Improving a Nanobody Against HxlR, Round by Round

An aspartate on an exposed helix, with a serine and a histidine close by, gives this site its character: a negative charge that invites a positive partner. The target is HxlR, a bacterial transcriptional activator, and the binder is a nanobody. Every structure and every ranking here is computed, and none has been tested at the bench.

Target sequence: MPTKMPKITPKITKEKREKFENLQCSMEATLAVIGGKYKINILYALCIRTMRYNEIAKFIPKATPKMLSTQLKELESDELITRTLYPVVPPKTEYSLTTLGKSLCPIIEALSHWGDAYFSYLGIENRCEREKNAGDK

Starting binder sequence: QVQLVESGGGLVQAGGTLKLSCAASGSDLDIASMAWYRQAPGKQRELVASIMVSGSTYYADSVKGRFTISKDNAENTLYLRMNSLKPEDTAVYYCKAVELDAFWKIAYWGQGTQVTVSS

Residues are numbered sequentially along each chain, not by an antibody scheme. The aspartate is the target's Asp116, and Ser112 and His113 are its neighbors. Around them lie Glu109 on the same face, a greasy patch of Tyr44, Ile48 and Phe59, and a charged loop running from Cys128 to Lys132. In the starting model, the binder's Lys105 in CDR3 forms a salt bridge with Asp116, Ser54 in CDR2 hydrogen-bonds to Glu109, and Asp30 in CDR1 pairs with the target's Arg49. Each round tests a few swaps together on the working design, the best found so far.

The first round combines Asp30Gln in CDR1 with Asp101Ile and Ala107Met in CDR3. The variant scores below the working design, which stays unchanged. Asp30 had a salt bridge with the target's Arg49, and Ala107 lay against Glu129 and Glu131. The model settles on no reliable pose for the variant, so its new contacts can't be read; losing the charge opposite Arg49 may contribute.

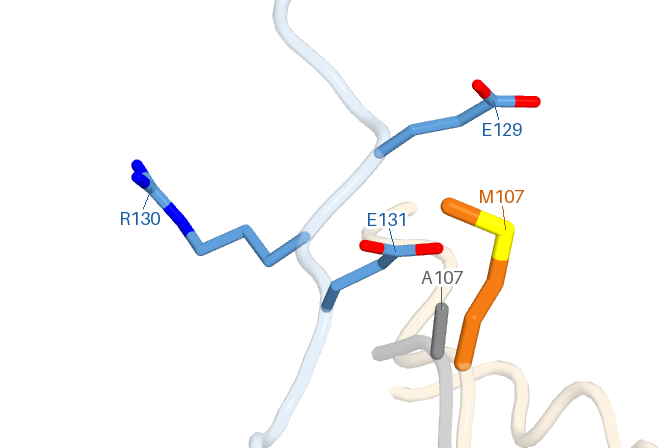
Close-up of Ala107Met, with the old side chain in gray, the new one in orange, and the target's Glu129, Arg130 and Glu131 in blue. In every panel, a dashed line is a polar contact in that particular model; the description keeps to bonds found in a majority of the models.

Next come Ser33Lys in CDR1 and Met52Phe in CDR2. Predicted affinity is higher, and both swaps are carried forward. Ser33 had no steady partner, whereas Lys33 forms a salt bridge with the target's Asp116. Phe52 keeps Met52's contact with Glu109 and adds His113. The new pairing of opposite charges probably helps, though the round can't separate the two swaps.

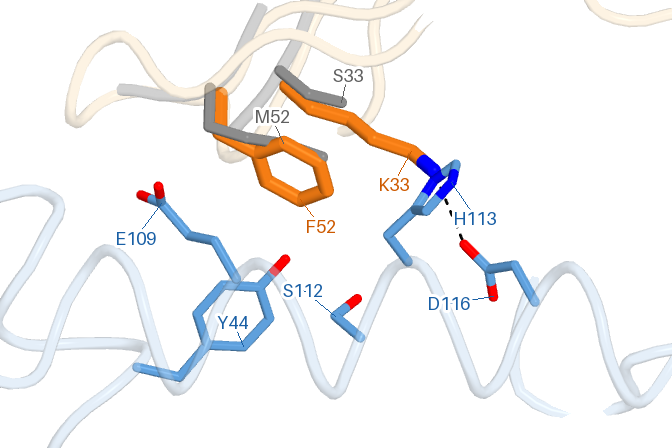
Close-up of Met52Phe and Ser33Lys beside the target's Tyr44, Glu109, Ser112, His113 and Asp116.

Another round pairs Ser54Asp in CDR2 with Phe103Ile in CDR3. Together they are predicted to be highly damaging, and the working design stands. Ser54 had hydrogen-bonded to the target's Glu109, while Phe103 packed against Asn41, Phe59 and Pro61. No dependable pose emerges for the variant, but an aspartate facing Glu109 would plausibly be repelled.

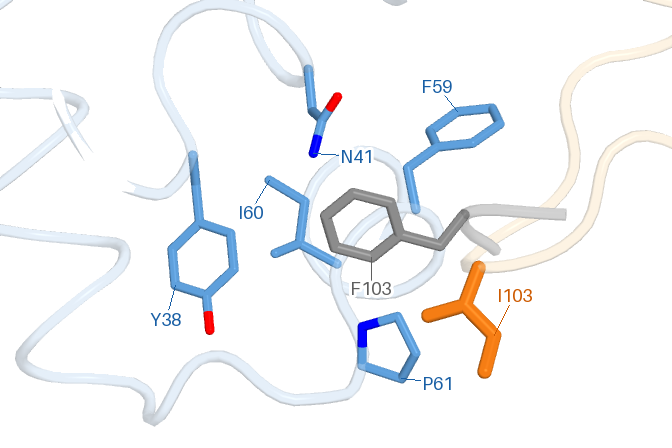
Close-up of Phe103Ile, laid onto the earlier design's pose, near the target's Tyr38, Asn41, Phe59, Ile60 and Pro61.

Val53Gly in CDR2 is now tried with Trp104Asp and Ile106Tyr in CDR3. The variant scores far below the working design and is set aside. Val53 had packed on the target's Cys47, a contact glycine loses. Asp104 gains a salt bridge with Arg130 but gives up Trp104's packing on Arg127 and Cys128, and Tyr106 still rests on Lys132. The new charge pair perhaps doesn't repay the lost packing surface.

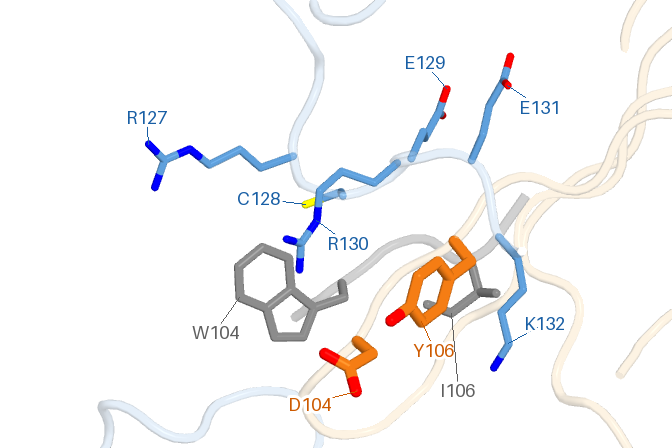
Close-up of Ile106Tyr and Trp104Asp at the target loop, showing Arg127, Cys128, Glu129, Arg130, Glu131 and Lys132.

The following round makes two conservative swaps, Tyr58Phe in CDR2 and Lys105Arg in CDR3. They are predicted to be advantageous together, and both join the working design. Phe58 packs on the target's Ala110 and His113 just as Tyr58 did. Arg105 keeps the salt bridge with Asp116 but drops a hydrogen bond to Ser112. These contacts don't explain the gain.

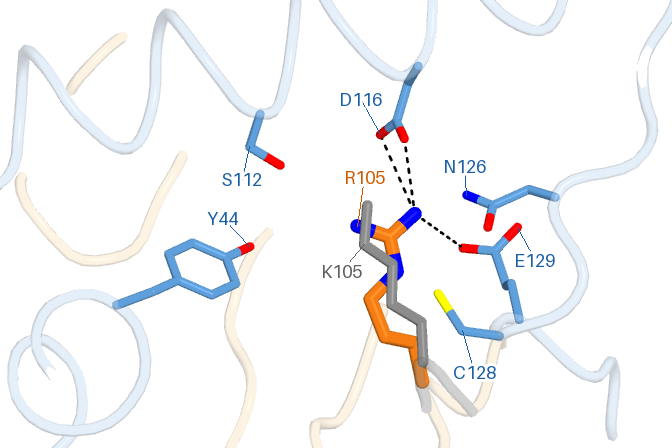
Close-up of Lys105Arg near the target's Tyr44, Ser112, Asp116, Asn126, Cys128 and Glu129.

Ala32Ile in CDR1 and Arg105Leu in CDR3 are tested next. Predicted affinity is lower, so neither is kept. Ile32 packs on the target's Ile48, which Ala32 only grazed, and Leu105 gains Phe59. But Leu105 has no charge for Asp116, a likely cost, and the pose shifts so that Asp30 loses its salt bridge with Arg49.

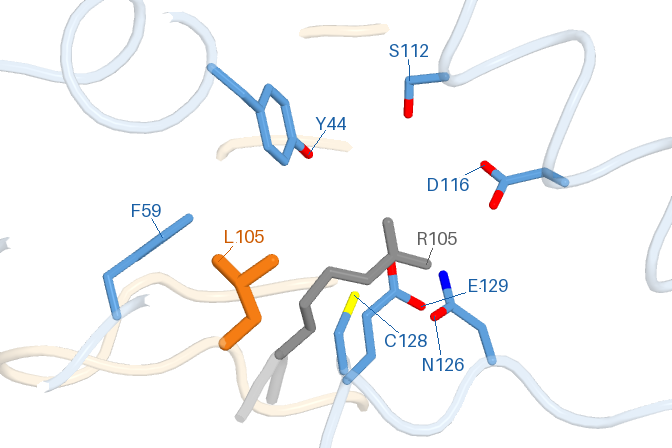
Close-up of Arg105Leu near the target's Tyr44, Phe59, Ser112, Asp116, Asn126, Cys128 and Glu129.

Three CDR3 swaps follow: Ala102Asp, Phe103Ala and Ile106Val. The variant scores above the working design and replaces it. Asp102 forms a salt bridge with the target's Lys58, where Ala102 had made only slight contact. Ala103 trades Phe103's contact with Pro61 for Glu55 and Lys58, and Val106 still packs on Lys132. Opposite charges at Lys58 offer the likeliest reason, although the pose also shifts and Lys33 now reaches Glu129 as well as Asp116.

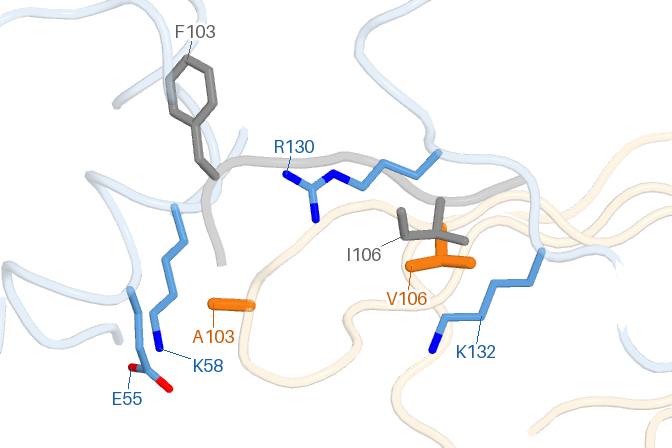
Close-up of Phe103Ala and Ile106Val, with the old binder laid onto the new pose, near the target's Glu55, Lys58, Arg130 and Lys132.

Ser54Arg in CDR2 is combined with Asp102Thr in CDR3. Predicted affinity is much lower, and the working design holds. Arg54 turns away from the target's Glu109 to pack on Cys47 and Cys105, and its side chain hydrogen-bonds to the backbone of Cys47. Thr102 can't replace the salt bridge with Lys58, which probably hurts.

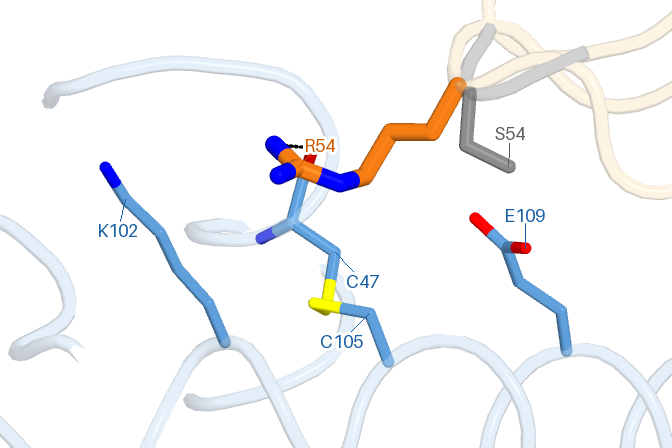
Close-up of Ser54Arg near the target's Cys47, Lys102, Cys105 and Glu109.

A CDR2 round brings Ser50His, Ser54Thr and Ser56Lys. The trio is predicted to be severely damaging and goes no further. His50 keeps the hydrogen bond to the target's His113 and adds one to Asp116, while Thr54 still bonds to Glu109. Lys56, however, loses Ser56's hydrogen bond to Glu109 and forms no salt bridge in its place. That is the clearest loss, though perhaps not the whole story.

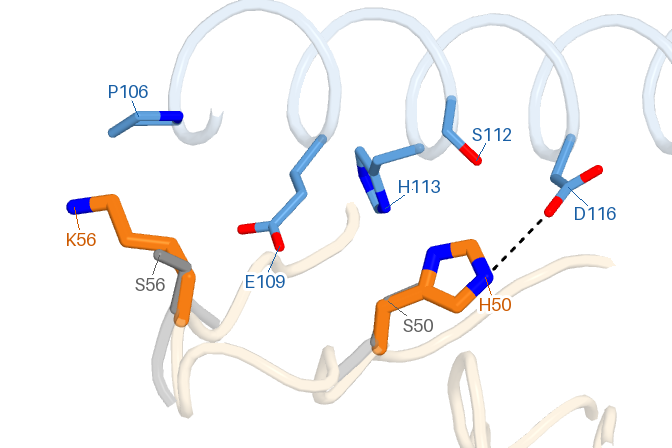
Close-up of Ser50His and Ser56Lys near the target's Pro106, Glu109, Ser112, His113 and Asp116.

Now Lys33Leu in CDR1, Phe52Arg in CDR2 and Trp104Gln in CDR3 are swapped in together. The variant scores far below the working design and is dropped. Lys33 had salt bridges with the target's Asp116 and Glu129, Phe52 packed on Tyr44, Glu109 and Ser112, and Trp104 covered Lys58, Pro61 and Arg130. The model gives no trustworthy pose; removing the positive charge at 33 is a plausible cause.

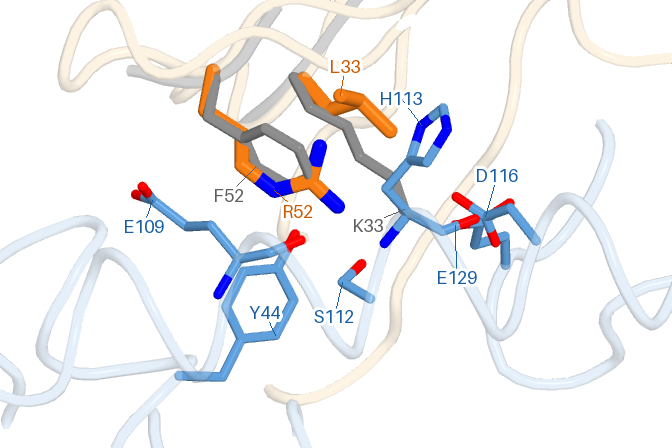
Close-up of Phe52Arg and Lys33Leu, laid onto the earlier design's pose, near the target's Tyr44, Glu109, Ser112, His113, Asp116 and Glu129.

Val53Arg in CDR2 joins Asp102Ser in CDR3. Predicted affinity falls a long way, and the working design is unchanged. Val53 had made only light contact with the target's Ile48, but Asp102 held the salt bridge with Lys58, which serine has no charge to keep. Again the variant's pose is too uncertain to show more.

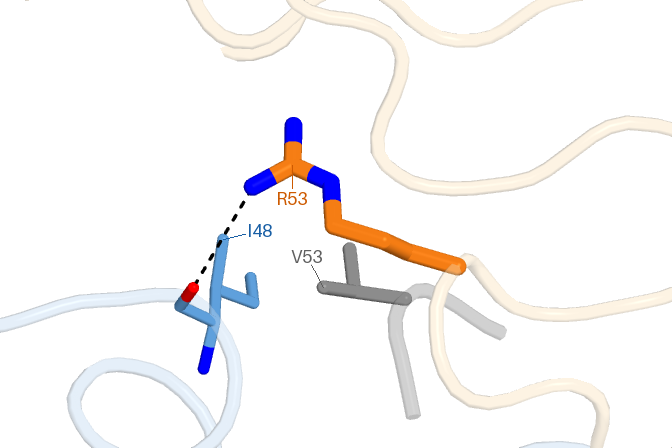
Close-up of Val53Arg near the target's Ile48.

Ser50Gly in CDR2, Leu100Ile and Ala107Leu in CDR3 make up another round. The variant scores below the working design and isn't adopted. Ile100 keeps the contacts with the target's Ile48 and Phe59, and Leu107 even adds packing on Glu129, Arg130 and Glu131. Gly50, lacking a side chain, loses the hydrogen bond to His113, a likely part of the cost. The pose also moves, and Lys33 loses Glu129.

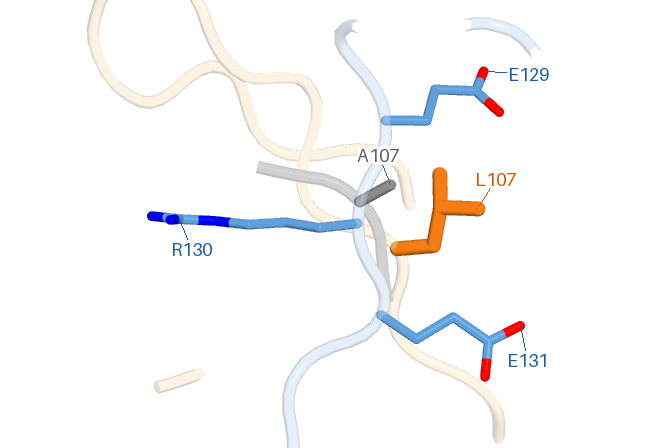
Close-up of Ala107Leu near the target's Glu129, Arg130 and Glu131.

Phe52Leu in CDR2 is tried with Arg105Trp in CDR3. The pair is predicted to be strongly damaging, so both residues revert. Phe52 had packed on the target's Tyr44, Glu109 and Ser112. Arg105's side chain had hydrogen-bonded to the backbone of Phe59 and packed on Phe59, Cys128 and Glu129. No firm pose appears, but leucine lacks the aromatic ring that phenylalanine offers Tyr44.

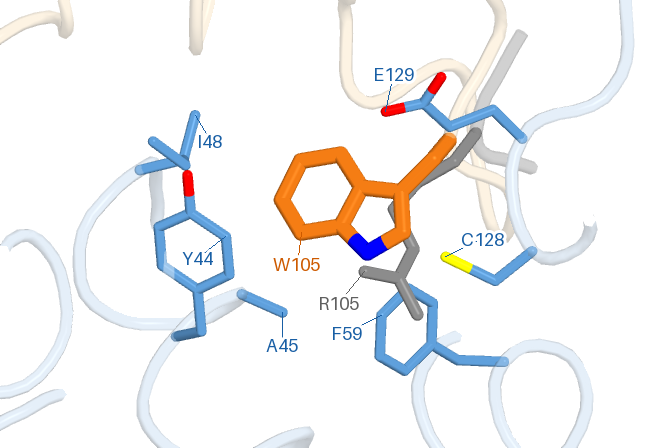
Close-up of Arg105Trp near the target's Tyr44, Ala45, Ile48, Phe59, Cys128 and Glu129.

Arg105Lys, Val106Leu and Tyr108Trp then alter CDR3. The variant scores far below the working design, which continues as before. Lys105 keeps its packing on the target's Cys128 and Glu129 but loses Phe59 entirely. Leu106 and Trp108 both still pack on Lys132. The shorter reach of lysine may matter, yet the pose shifts too, and Lys33 loses its salt bridge with Glu129.

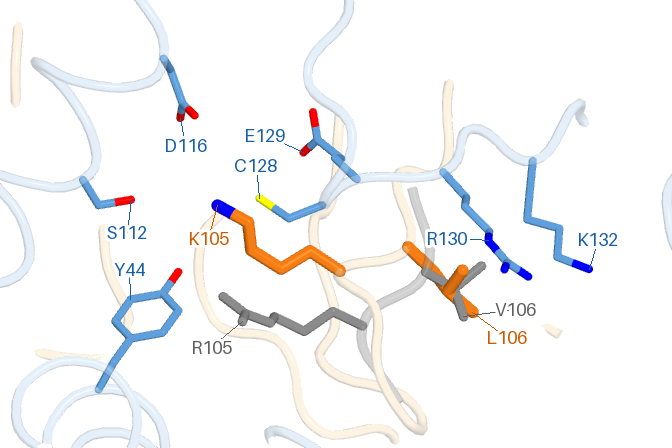
Close-up of Arg105Lys and Val106Leu near the target's Tyr44, Ser112, Asp116, Cys128, Glu129, Arg130 and Lys132.

Asp30Ser in CDR1, Tyr59Asp in CDR2 and Asp101Leu in CDR3 come next. Predicted affinity is far lower, and none is retained. Asp30 had paired with the target's Arg49 and Asp101 with Lys132; their replacements touch nothing steadily. Residue 59 only brushes His113 either way. Losing two pairs of opposite charges is the likeliest explanation.

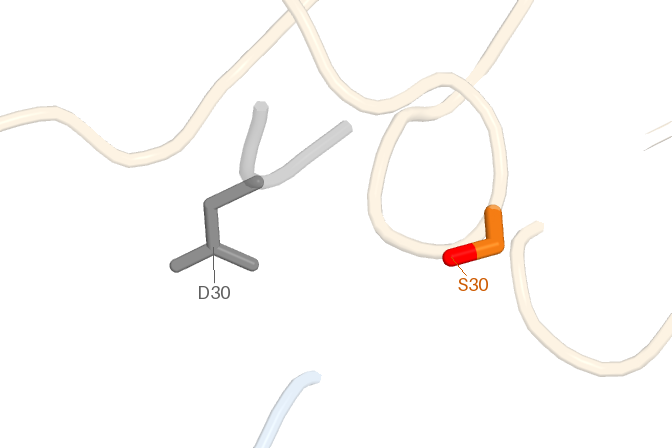
Close-up of Asp30Ser, with the old binder laid onto the new pose and no target residue close enough to be drawn.

Ser54Tyr and Phe58Tyr in CDR2 accompany Tyr108Asn in CDR3. The combination is predicted to be damaging, and the working design remains. Tyr54 packs on the target's Lys102 and Cys105, and only its backbone now bonds to Glu109. Tyr58 gains a hydrogen bond to the backbone of Ala110, while Asn108 hardly reaches Lys132. Asparagine's smaller side chain may explain that last loss, but not necessarily the whole result.

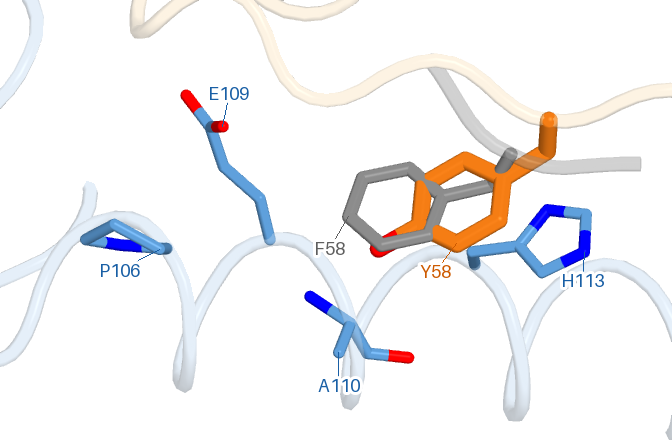
Close-up of Phe58Tyr near the target's Pro106, Glu109, Ala110 and His113.

Asp30Ile and Ala32Ile in CDR1 are combined with Trp104Arg in CDR3. The variant scores above the working design and takes its place. Ile30 gives up the salt bridge with the target's Arg49 but packs on Ile48 and Arg49, and Ile32 reaches Tyr44 and Ile48. Nonpolar side chains suit that greasy patch, a plausible source of the gain. Arg104 is harder to read: it sits near Lys58, a like charge, and loses Pro61 and Arg130.

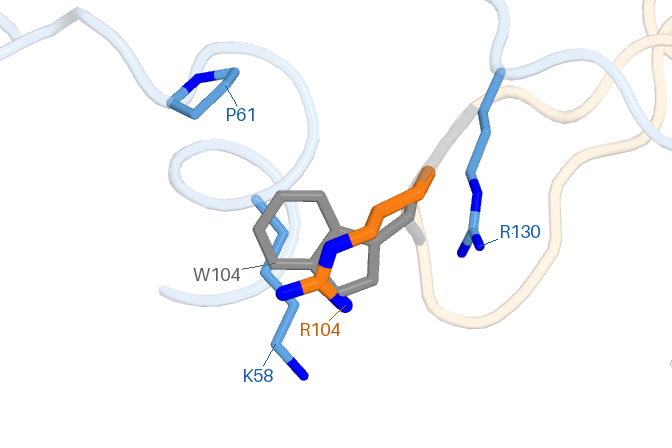
Close-up of Trp104Arg near the target's Lys58, Pro61 and Arg130.

This last variant is the best of the run, ranked far above the starting design, with a confidently modelled interface.

Final binder sequence: QVQLVESGGGLVQAGGTLKLSCAASGSDLIIIKMAWYRQAPGKQRELVASIFVSGSTFYADSVKGRFTISKDNAENTLYLRMNSLKPEDTAVYYCKAVELDDARRVAYWGQGTQVTVSS

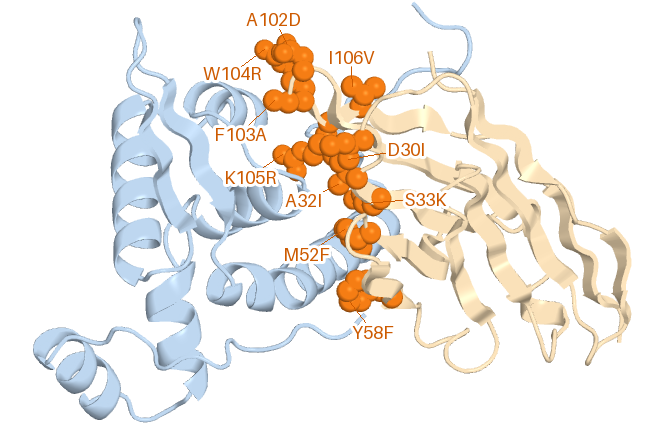
The whole final complex, with the target in pale blue, the binder in pale orange, and the side chains that differ from the start as orange spheres.

What does this target want from a binder? Every round mixed several swaps, so these lessons are what the predictions favor, not proof for any single residue. They favor a positive charge at 33, facing Asp116 and Glu129, and arginine at 105, where lysine, leucine and tryptophan all appear in weaker-ranked variants. They favor aspartate at 102 to meet Lys58. In CDR2, they favor phenylalanine at 52 and 58, and small serines at 50, 54 and 56 that hydrogen-bond to His113 and Glu109; all four replacements at 54 came in losing combinations. In CDR1, isoleucines at 30 and 32 suit the patch around Tyr44 and Ile48, though Ala32Ile also appeared in a losing pair. Arginine at 104 belongs to the best design, but its contacts don't show why. The things to avoid are uncharged residues at 33 or 102, an acidic residue at 54 facing Glu109, and bulkier side chains in place of Ala107.